User: The target is a TetR/AcrR family transcriptional regulator from Pseudomonadota.

Target sequence: MSNNRQDNDLNRQTTALKAKPGRPSSFDREQAIEAAMQLFWKQGFLAVSATDLADAMRIRRSSFYHGFGSRETVFIEALQRYAAQAPDAPLREFPSGRPVIPALIAMLREVCRVRSLDKEARGCLVCNAVAELVGVDEALGPLLENAVIQRTAQFQRLLAQAVSQSELAPFTDEEAAAAGFTAFLIGLNTLSKVAREEQQLWAICRQFLKGLGVDDEHFADPV

Starting minibinder sequence: DPWNAEIDPTEEELKEFVDEYIEFMLGIPRRGGKDKKIDKDALDWDELRKAILEAIRTAKTMEEMFLKALKEFIKFMIENGYNLVDFQ

Computed backbone of the complex, before any changes:
Amino acid sequence: MSNNRQDNDLNRQTTALKAKPGRPSSFDREQAIEAAMQLFWKQGFLAVSATDLADAMRIRRSSFYHGFGSRETVFIEALQRYAAQAPDAPLREFPSGRPVIPALIAMLREVCRVRSLDKEARGCLVCNAVAELVGVDEALGPLLENAVIQRTAQFQRLLAQAVSQSELAPFTDEEAAAAGFTAFLIGLNTLSKVAREEQQLWAICRQFLKGLGVDDEHFADPV
Amino acid sequence: DPWNAEIDPTEEELKEFVDEYIEFMLGIPRRGGKDKKIDKDALDWDELRKAILEAIRTAKTMEEMFLKALKEFIKFMIENGYNLVDFQ
Repeated sequence: MSNNRQDNDLNRQTTALKAKPGRPSSFDREQAIEAAMQLFWKQGFLAVSATDLADAMRIRRSSFYHGFGSRETVFIEALQRYAAQAPDAPLREFPSGRPVIPALIAMLREVCRVRSLDKEARGCLVCNAVAELVGVDEALGPLLENAVIQRTAQFQRLLAQAVSQSELAPFTDEEAAAAGFTAFLIGLNTLSKVAREEQQLWAICRQFLKGLGVDDEHFADPV
Repeated sequence: DPWNAEIDPTEEELKEFVDEYIEFMLGIPRRGGKDKKIDKDALDWDELRKAILEAIRTAKTMEEMFLKALKEFIKFMIENGYNLVDFQ
């Protein structure tokens, strides 16, 4: 039987394919993404190199390329991890029939609490990323723009439900009201880098909610 | 630096990268366990493969190849009503 000399080309081992995604890795991916999330939250995306990420993850650079392929993919996974823990997470799958205004108030109180306890005054990772990357990064910018659009649509559905449940009066412009809520949340999270006290942030939220038409009875402070 | 080194992949190597890249991106964990299901039967995967393949032909480095693939993947998912940072 003759030797079947396949076209066993050394060209198939070119540098171009060494960093293929999806190869098995010897590191804990969840811990690596947590480390990356903390680094991006502190420094932003543009200032963080692949070397910085590998160092923060405590892996070699070759393992970084093999496990993630790019900084952008790591950032997406970091954003997903952050969003799962965010104060607004309970609102994403909000059931019909449940009172909306108490849930919005609870979410805003949690924002005030969490941001006031953050000794690094980092604000919101997603809000920071929007400010840094929309209109700047060609891959991540559109992703973040769409996230804001979908968030605003979510608030529009919540406001419509509040109106249908007689918790609020109808809006003259419901779409603008939803966009206003999104703008308020972005502004509140960013302002929390400067306004460091929970009660200061909550007073701002109370003024916003009054302007939205929320009755004073909802603003009783907890014991 | 292999990440920034110039590359000259064959057409077969490009097609292999595209298939592996799509599988990798679909395998990224989503938080919550009750994720928004990707309706694989509703999506035109051949459209995505062609778009990524066309985009990566001009890539000069592995970094550019991954970035070009990511741009096409994000565009495709948004056009089909999905978001990689999904708050829905």

Expert: Everything said here about structure and binding comes from computed predictions, not from measurements.

User: The first round mutates the binder with L84V. What happens?

Expert: The variant is predicted to bind worse, so the starting sequence remains the working design. Leu84, in a binder loop, rests against target Leu143 and makes a backbone hydrogen bond to target Gln80. Valine keeps both contacts, so the cause is not obvious, though its shorter, branched side chain may fit less snugly.

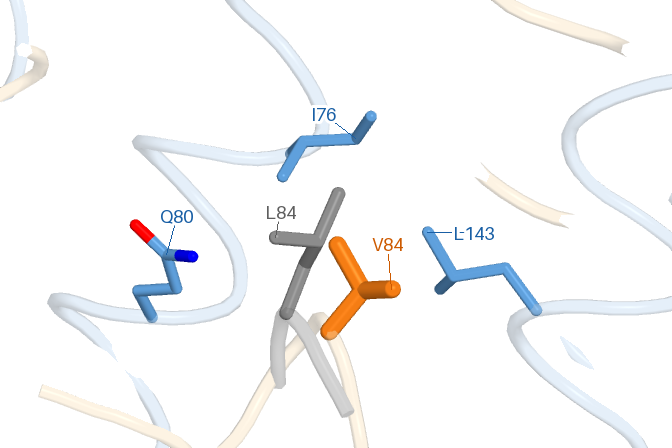
L84V beside target Ile76, Gln80 and Leu143, with the old side chain gray, the new one orange and target residues blue. These views use one predicted model apiece and draw its polar contacts as dashes; the text goes by what most predictions agree on, which may be fewer bonds.

User: What about E13I+I74Y?

Expert: Predicted binding is much worse, and the pose shifts. In the binder's first helix, position 13 trades target Leu17 for Asp7 and Leu10. In its third helix, Ile74 sits against target Ala139 and Leu143, whereas tyrosine touches Ile76 and Leu143. Binder Leu84 also loses target Leu143. A large ring with a hydroxyl may suit this hydrophobic patch poorly, but either mutation could be responsible.

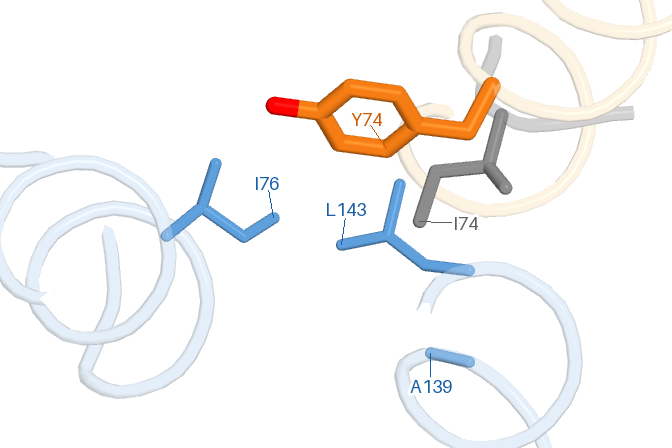
I74Y with target Ile76, Ala139 and Leu143.

User: How does A5E fare?

Expert: It is predicted to bind better and becomes the working design. Position 5 lies in a loop near the binder's N-terminus, and neither alanine nor glutamate touches the target consistently. The contacts therefore leave the gain unexplained.

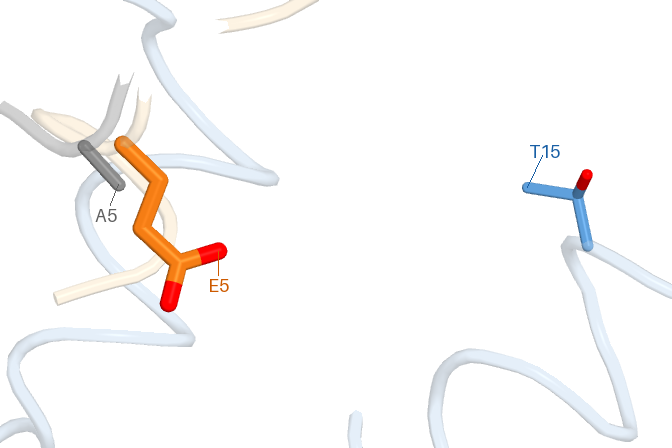
A5E near target Thr15.

User: With Glu5 in place, what does L70F+I74Y do?

Expert: This pair is predicted to bind much worse. In the third helix, Leu70 lies against target Glu72 and Ile76, and phenylalanine extends that to Ala139, Leu140 and Leu143. Tyr74 again swaps target Ala139 for Ile76. Binder Arg31 gains a salt bridge to target Glu30, but binder Ile78 loses target Pro142 and binder Tyr82 loses its backbone hydrogen bond to target Asn146. The rings may crowd the helix. Tyr74 appears in both large setbacks, which makes it suspect, although it is not tested alone.

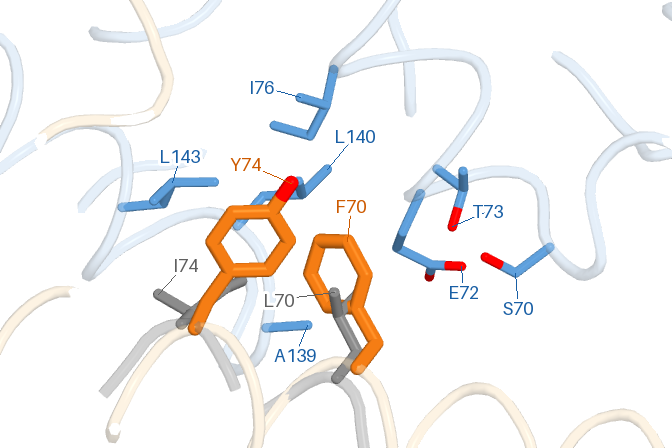
L70F+I74Y with target Glu72, Ile76, Ala139, Leu140 and Leu143.

User: And I28R?

Expert: It is predicted to bind about as well as the working design, which stays. Ile28, in a binder loop, leans on target Glu77. Arginine keeps that contact and adds a salt bridge to it, while the pose shifts. An exposed charge pair can be worth little, because both partners give up favorable contact with water to form it.

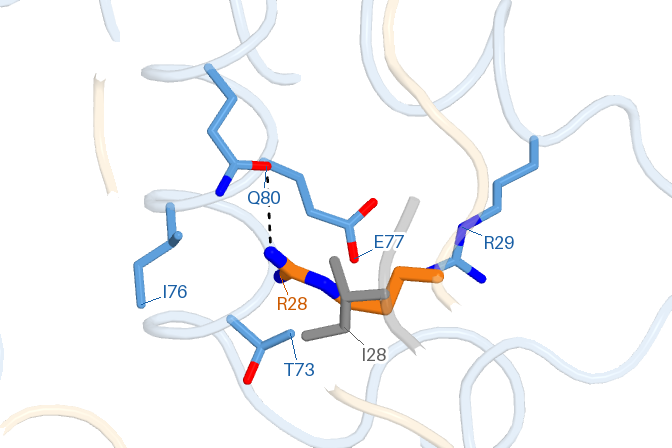
I28R with target Thr73, Ile76, Glu77 and Gln80.

User: What comes of I28E+F87L?

Expert: Together they are predicted to bind better, so the working design now carries A5E+I28E+F87L. Glu28 lets go of target Glu77, as might be expected of like charges. In the binder's tail, Phe87 rests on target Gln80, which leucine only grazes. The pose shifts, and binder Met62 and Met65 both gain contact with target Leu17. That hydrophobic packing may explain the improvement, but neither mutation can be credited separately.

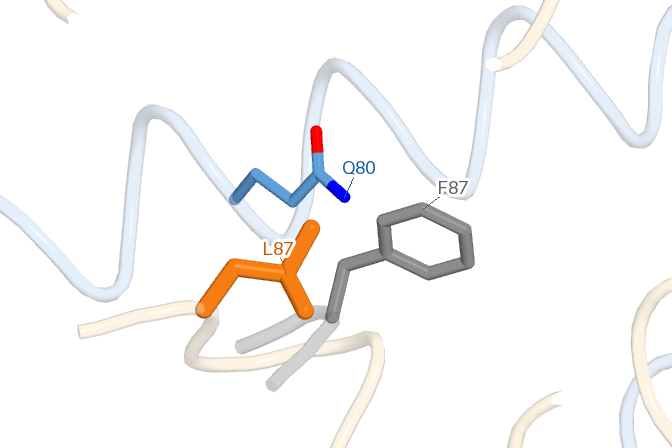
F87L beside target Gln80.

User: What does N83S do to that design?

Expert: The prediction is much worse binding. Asn83, in the binder's tail, lies against target Ala147 and Gln150, while the shorter serine keeps only Gln150. Nearby, binder Val85 loses target Leu79 and Ala147, although binder Leu84 picks up Leu79 and Gln80. Farther off, binder Phe24 loses target Thr73. Asparagine's extra reach and amide group probably help seat the whole tail.

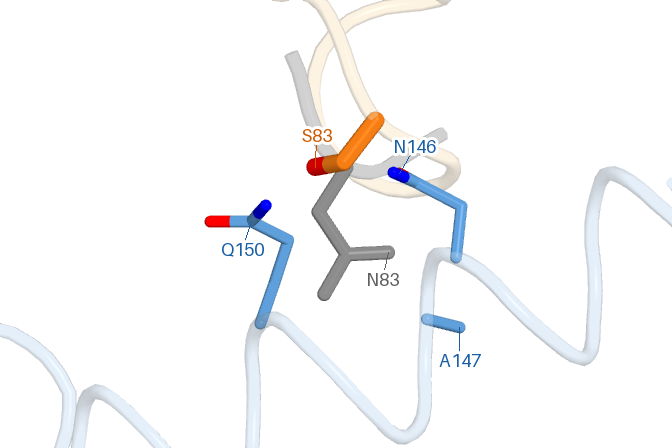
N83S with target Asn146, Ala147 and Gln150.

User: How about L87F+Q88S?

Expert: These are predicted to bind worse. Leu87 and Gln88 only brush the target, the former at Gln80 and the latter at Arg92 and Glu93. In a shifted pose, Phe87 nestles among target residues including Val126, Val130, Ala147 and Ile186, while Ser88 makes only glancing contacts. However, binder Asn83 and Val85 both lose target Ala147, and binder Tyr21 loses target Pro21. Burying the ring may cost more elsewhere than it gains.

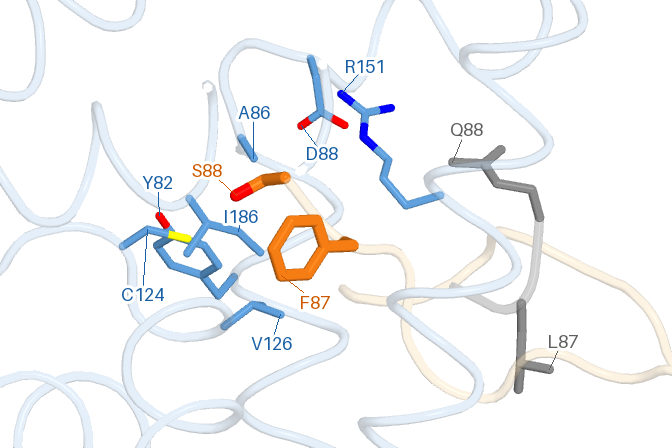
L87F+Q88S, with the old binder laid onto the new pose, near target Tyr82, Cys124, Val126, Arg151 and Ile186.

User: What is the result of L84F+Q88N?

Expert: The variant is predicted to bind worse. Phe84 keeps leucine's contact with target Leu143 and its backbone hydrogen bond to target Gln80, while Asn88 gives up the faint contacts with target Arg92 and Glu93. So little changes that the cause is unclear. Together with L84V, it suggests that leucine's shape suits position 84, though Asn88 may contribute.

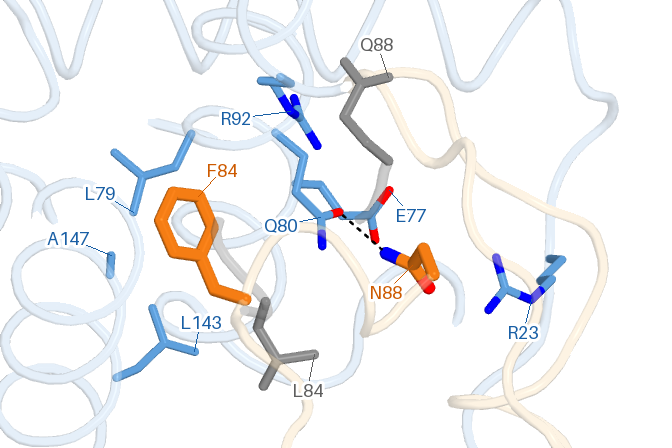
L84F+Q88N with target Leu79, Gln80, Arg92 and Leu143.

User: And E6Y+G81L?

Expert: Worse binding is predicted. Neither of these loop positions holds a contact with the target, before or after. Elsewhere, binder Phe17 and Tyr21 lose target Pro21 and binder Leu67 loses target Glu72, while binder Phe24 gains target Gly67. The effect looks indirect, perhaps because glycine permits a backbone turn that leucine resists.

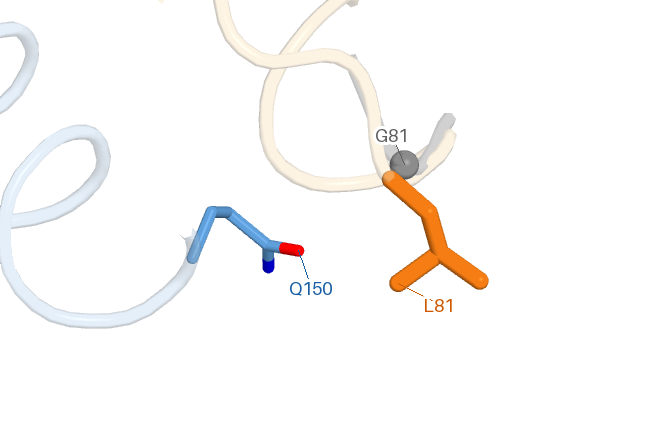
G81L near target Gln150.

User: What happens with F66Q?

Expert: Predicted binding is about the same, and the working design stays. Phe66, in the third helix, covers target Pro21, Tyr65 and Gly69, whereas glutamine just skims Gly69. The pose shifts, binder Phe17 and Tyr21 lose target Pro21, and binder Met25 gains target Thr73. The contacts don't explain why so much lost packing is tolerated, but the ring appears dispensable.

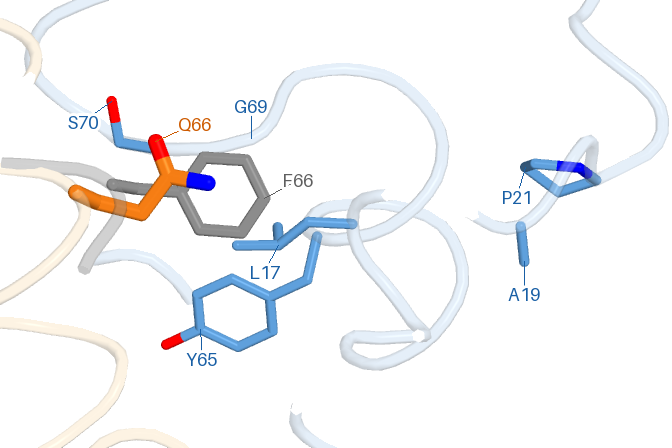
F66Q with target Pro21, Tyr65 and Gly69.

User: How does L67F+V85T do?

Expert: It is predicted to bind worse. In the third helix, Phe67 keeps leucine's contact with target Glu72 and adds Glu138 and Ala139. In the tail, Val85 sits against target Leu79 and Ala147, but threonine only brushes Ala83. Binder Asn83 loses target Ala147 while gaining a hydrogen bond to Asn146, and binder Met62 and Met65 lose target Leu17. Threonine is close to valine in shape, so its hydroxyl may be unwelcome on this nonpolar patch, though Phe67 could also matter.

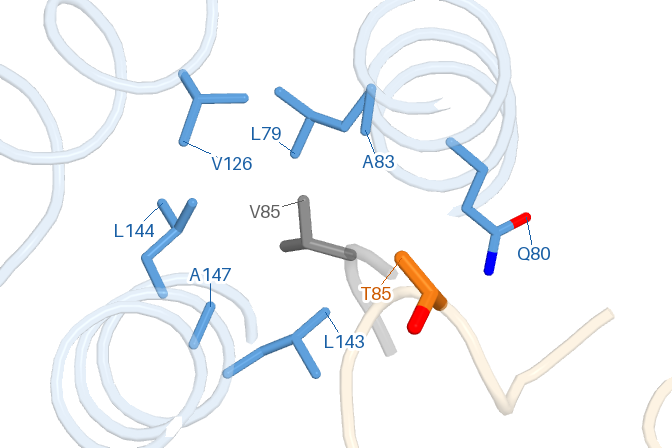
V85T with target Leu79, Ala83 and Ala147.

User: What about F66W+K71Q?

Expert: No clear change in binding is predicted, so neither is kept. Trp66 holds on to target Pro21 and Gly69 but lacks phenylalanine's contact with Tyr65. Along the same helix, Gln71 replaces lysine's salt bridge to target Glu138 with a hydrogen bond and still touches Ala139. Position 66 again seems tolerant, and a neutral polar partner may be enough for Glu138.

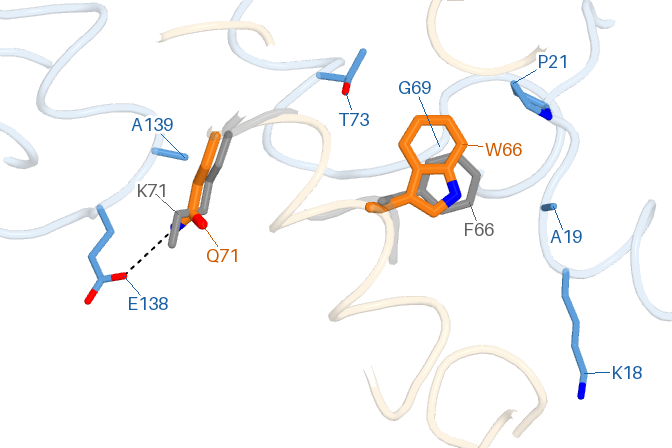
F66W+K71Q with target Pro21, Gly69, Glu138 and Ala139.

User: And K36Q+I78V?

Expert: That combination is predicted to bind worse. Loop position 36 has no lasting target contact with either side chain. Ile78, in the third helix, spans target Pro142 and Asn146, while valine, a carbon shorter, reaches only Asn146. The lost packing on proline is a plausible cause, though it is not isolated.

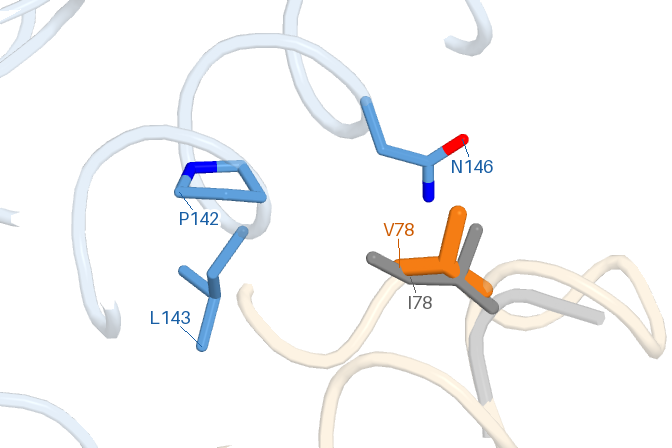
I78V with target Pro142, Leu143 and Asn146.

User: What does E6N+D8M do?

Expert: It leads to worse predicted binding. Position 6 stays clear of the target, and Met8 loses aspartate's light touch on target Gln13. In the same loop, binder Trp3 loses target Tyr65 and Gly69, and farther along binder Tyr21 loses target Pro21. Removing these negative charges may alter how the loop lies, but the direct contacts explain little.

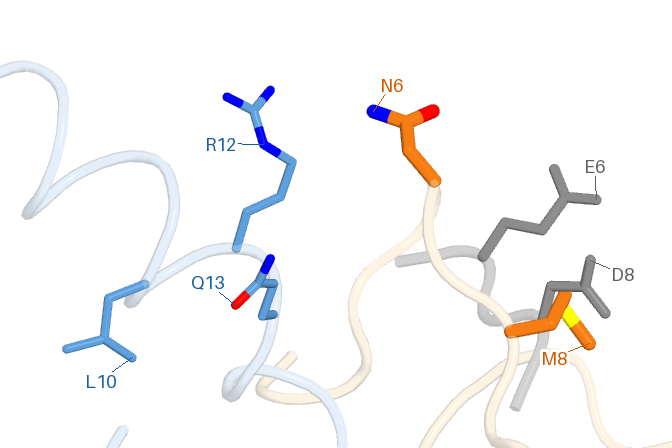
E6N+D8M near target Leu10, Arg12 and Gln13.

User: How does F24Q+Q88K fare?

Expert: It is predicted to bind much worse. Phe24, in the first helix, fits against target Pro21, Gly22, Arg29, Phe68 and Thr73, and glutamine retains only Pro21. Lys88 grazes target Gln80 in place of Arg92 and Glu93. Meanwhile, binder Asn83 and Val85 lose target Ala147, and Val85 also loses Leu79. A flexible polar side chain is probably a poor substitute for the broad ring at 24, but the disturbed tail may share the blame.

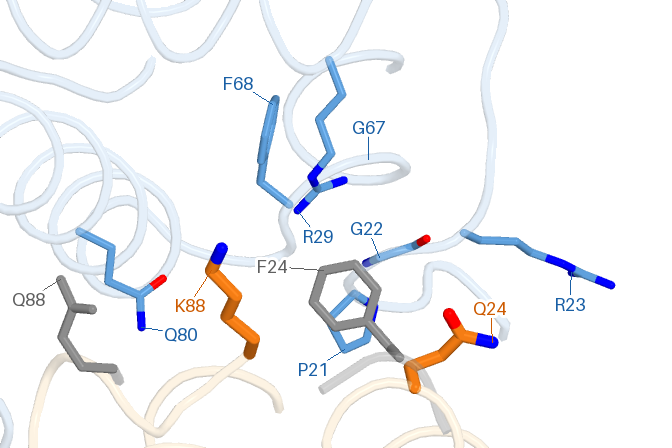
F24Q+Q88K with target Pro21, Gly22, Arg29, Phe68 and Gln80.

User: And E20D?

Expert: The variant is predicted to bind about equally well and is not carried forward. Glu20, in the first helix, lies against target Lys20. Aspartate keeps that contact and adds a salt bridge, while binder Phe17 loses target Pro21. As with Arg28, a new charge pair brings no evident benefit.

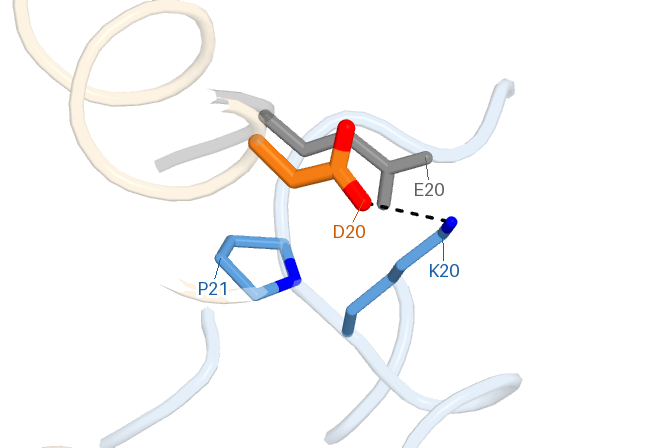
E20D with target Lys20 and Pro21.

User: What comes of N83Y+V85N?

Expert: Much worse binding is predicted. Tyr83 forms a hydrogen bond to target Gln150 but lacks asparagine's contact with Ala147. Asn85 leaves valine's place on target Leu79 and Ala147 and only brushes Ala83 and Arg92. Binder Tyr82 loses its backbone hydrogen bond to target Asn146, and binder Asp86 loses its salt bridge to target Arg92. The tail seems to be unseated, which fits the earlier results with Ser83 and Thr85.

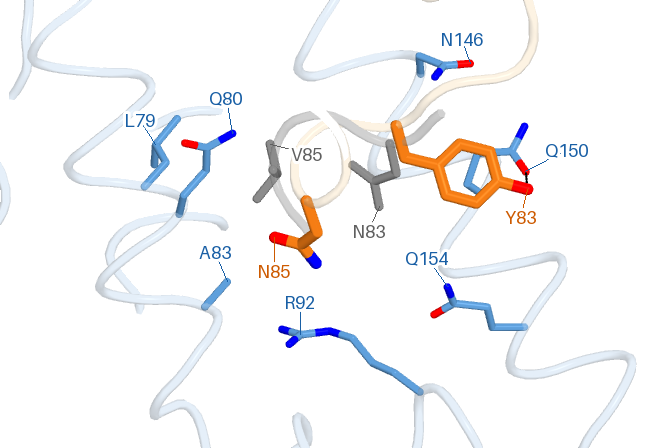
N83Y+V85N with target Leu79, Ala83, Arg92 and Gln150.

User: Which design is best overall, and what does this target want from a binder?

Expert: The best is the working design with A5E+I28E+F87L, which is predicted to bind better than the start and has a confidently modelled interface.

Final sequence: DPWNEEIDPTEEELKEFVDEYIEFMLGEPRRGGKDKKIDKDALDWDELRKAILEAIRTAKTMEEMFLKALKEFIKFMIENGYNLVDLQ

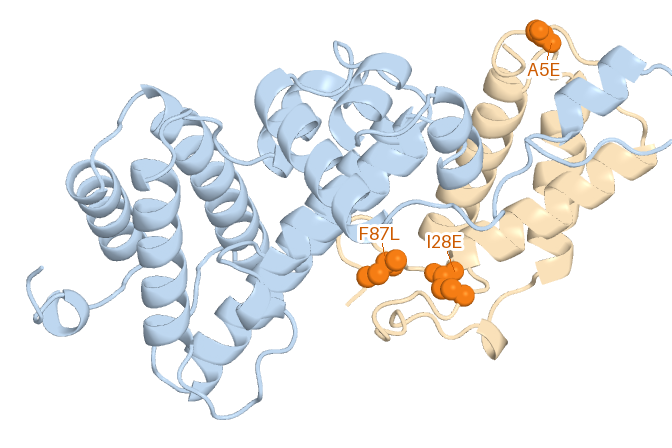
The whole final complex, with the target pale blue, the binder pale orange and side chains that differ from the start as orange spheres.

The predictions favor a well-seated binder tail. The clearest preferences, each supported by a single mutation, are asparagine at 83 against target Ala147 and Gln150, and leucine at 84 against target Leu143. A small nonpolar side chain at 85 seems to suit target Leu79 and Ala147. Backbone hydrogen bonds from binder Tyr82 and Leu84, and the salt bridge from binder Asp86 to target Arg92, complete this region.

Paired mutations give less certain support for an aromatic ring at binder position 24, beside target Pro21 and Phe68, and for aliphatic Leu70, Ile74 and Ile78 along target Ile76, Ala139, Pro142 and Leu143. The predictions also favor Glu5 and the pairing of Glu28 with Leu87, although none of these grips the target directly. Binder position 66 is tolerant.

The changes to avoid, on these predictions, are bulky rings at 70 and 74, shorter side chains at 78, 83 and 84, and polar ones at 24 and 85. Added salt bridges at 20 and 28 offer no predicted gain, and extra contacts are a poor guide when they come at the expense of existing packing.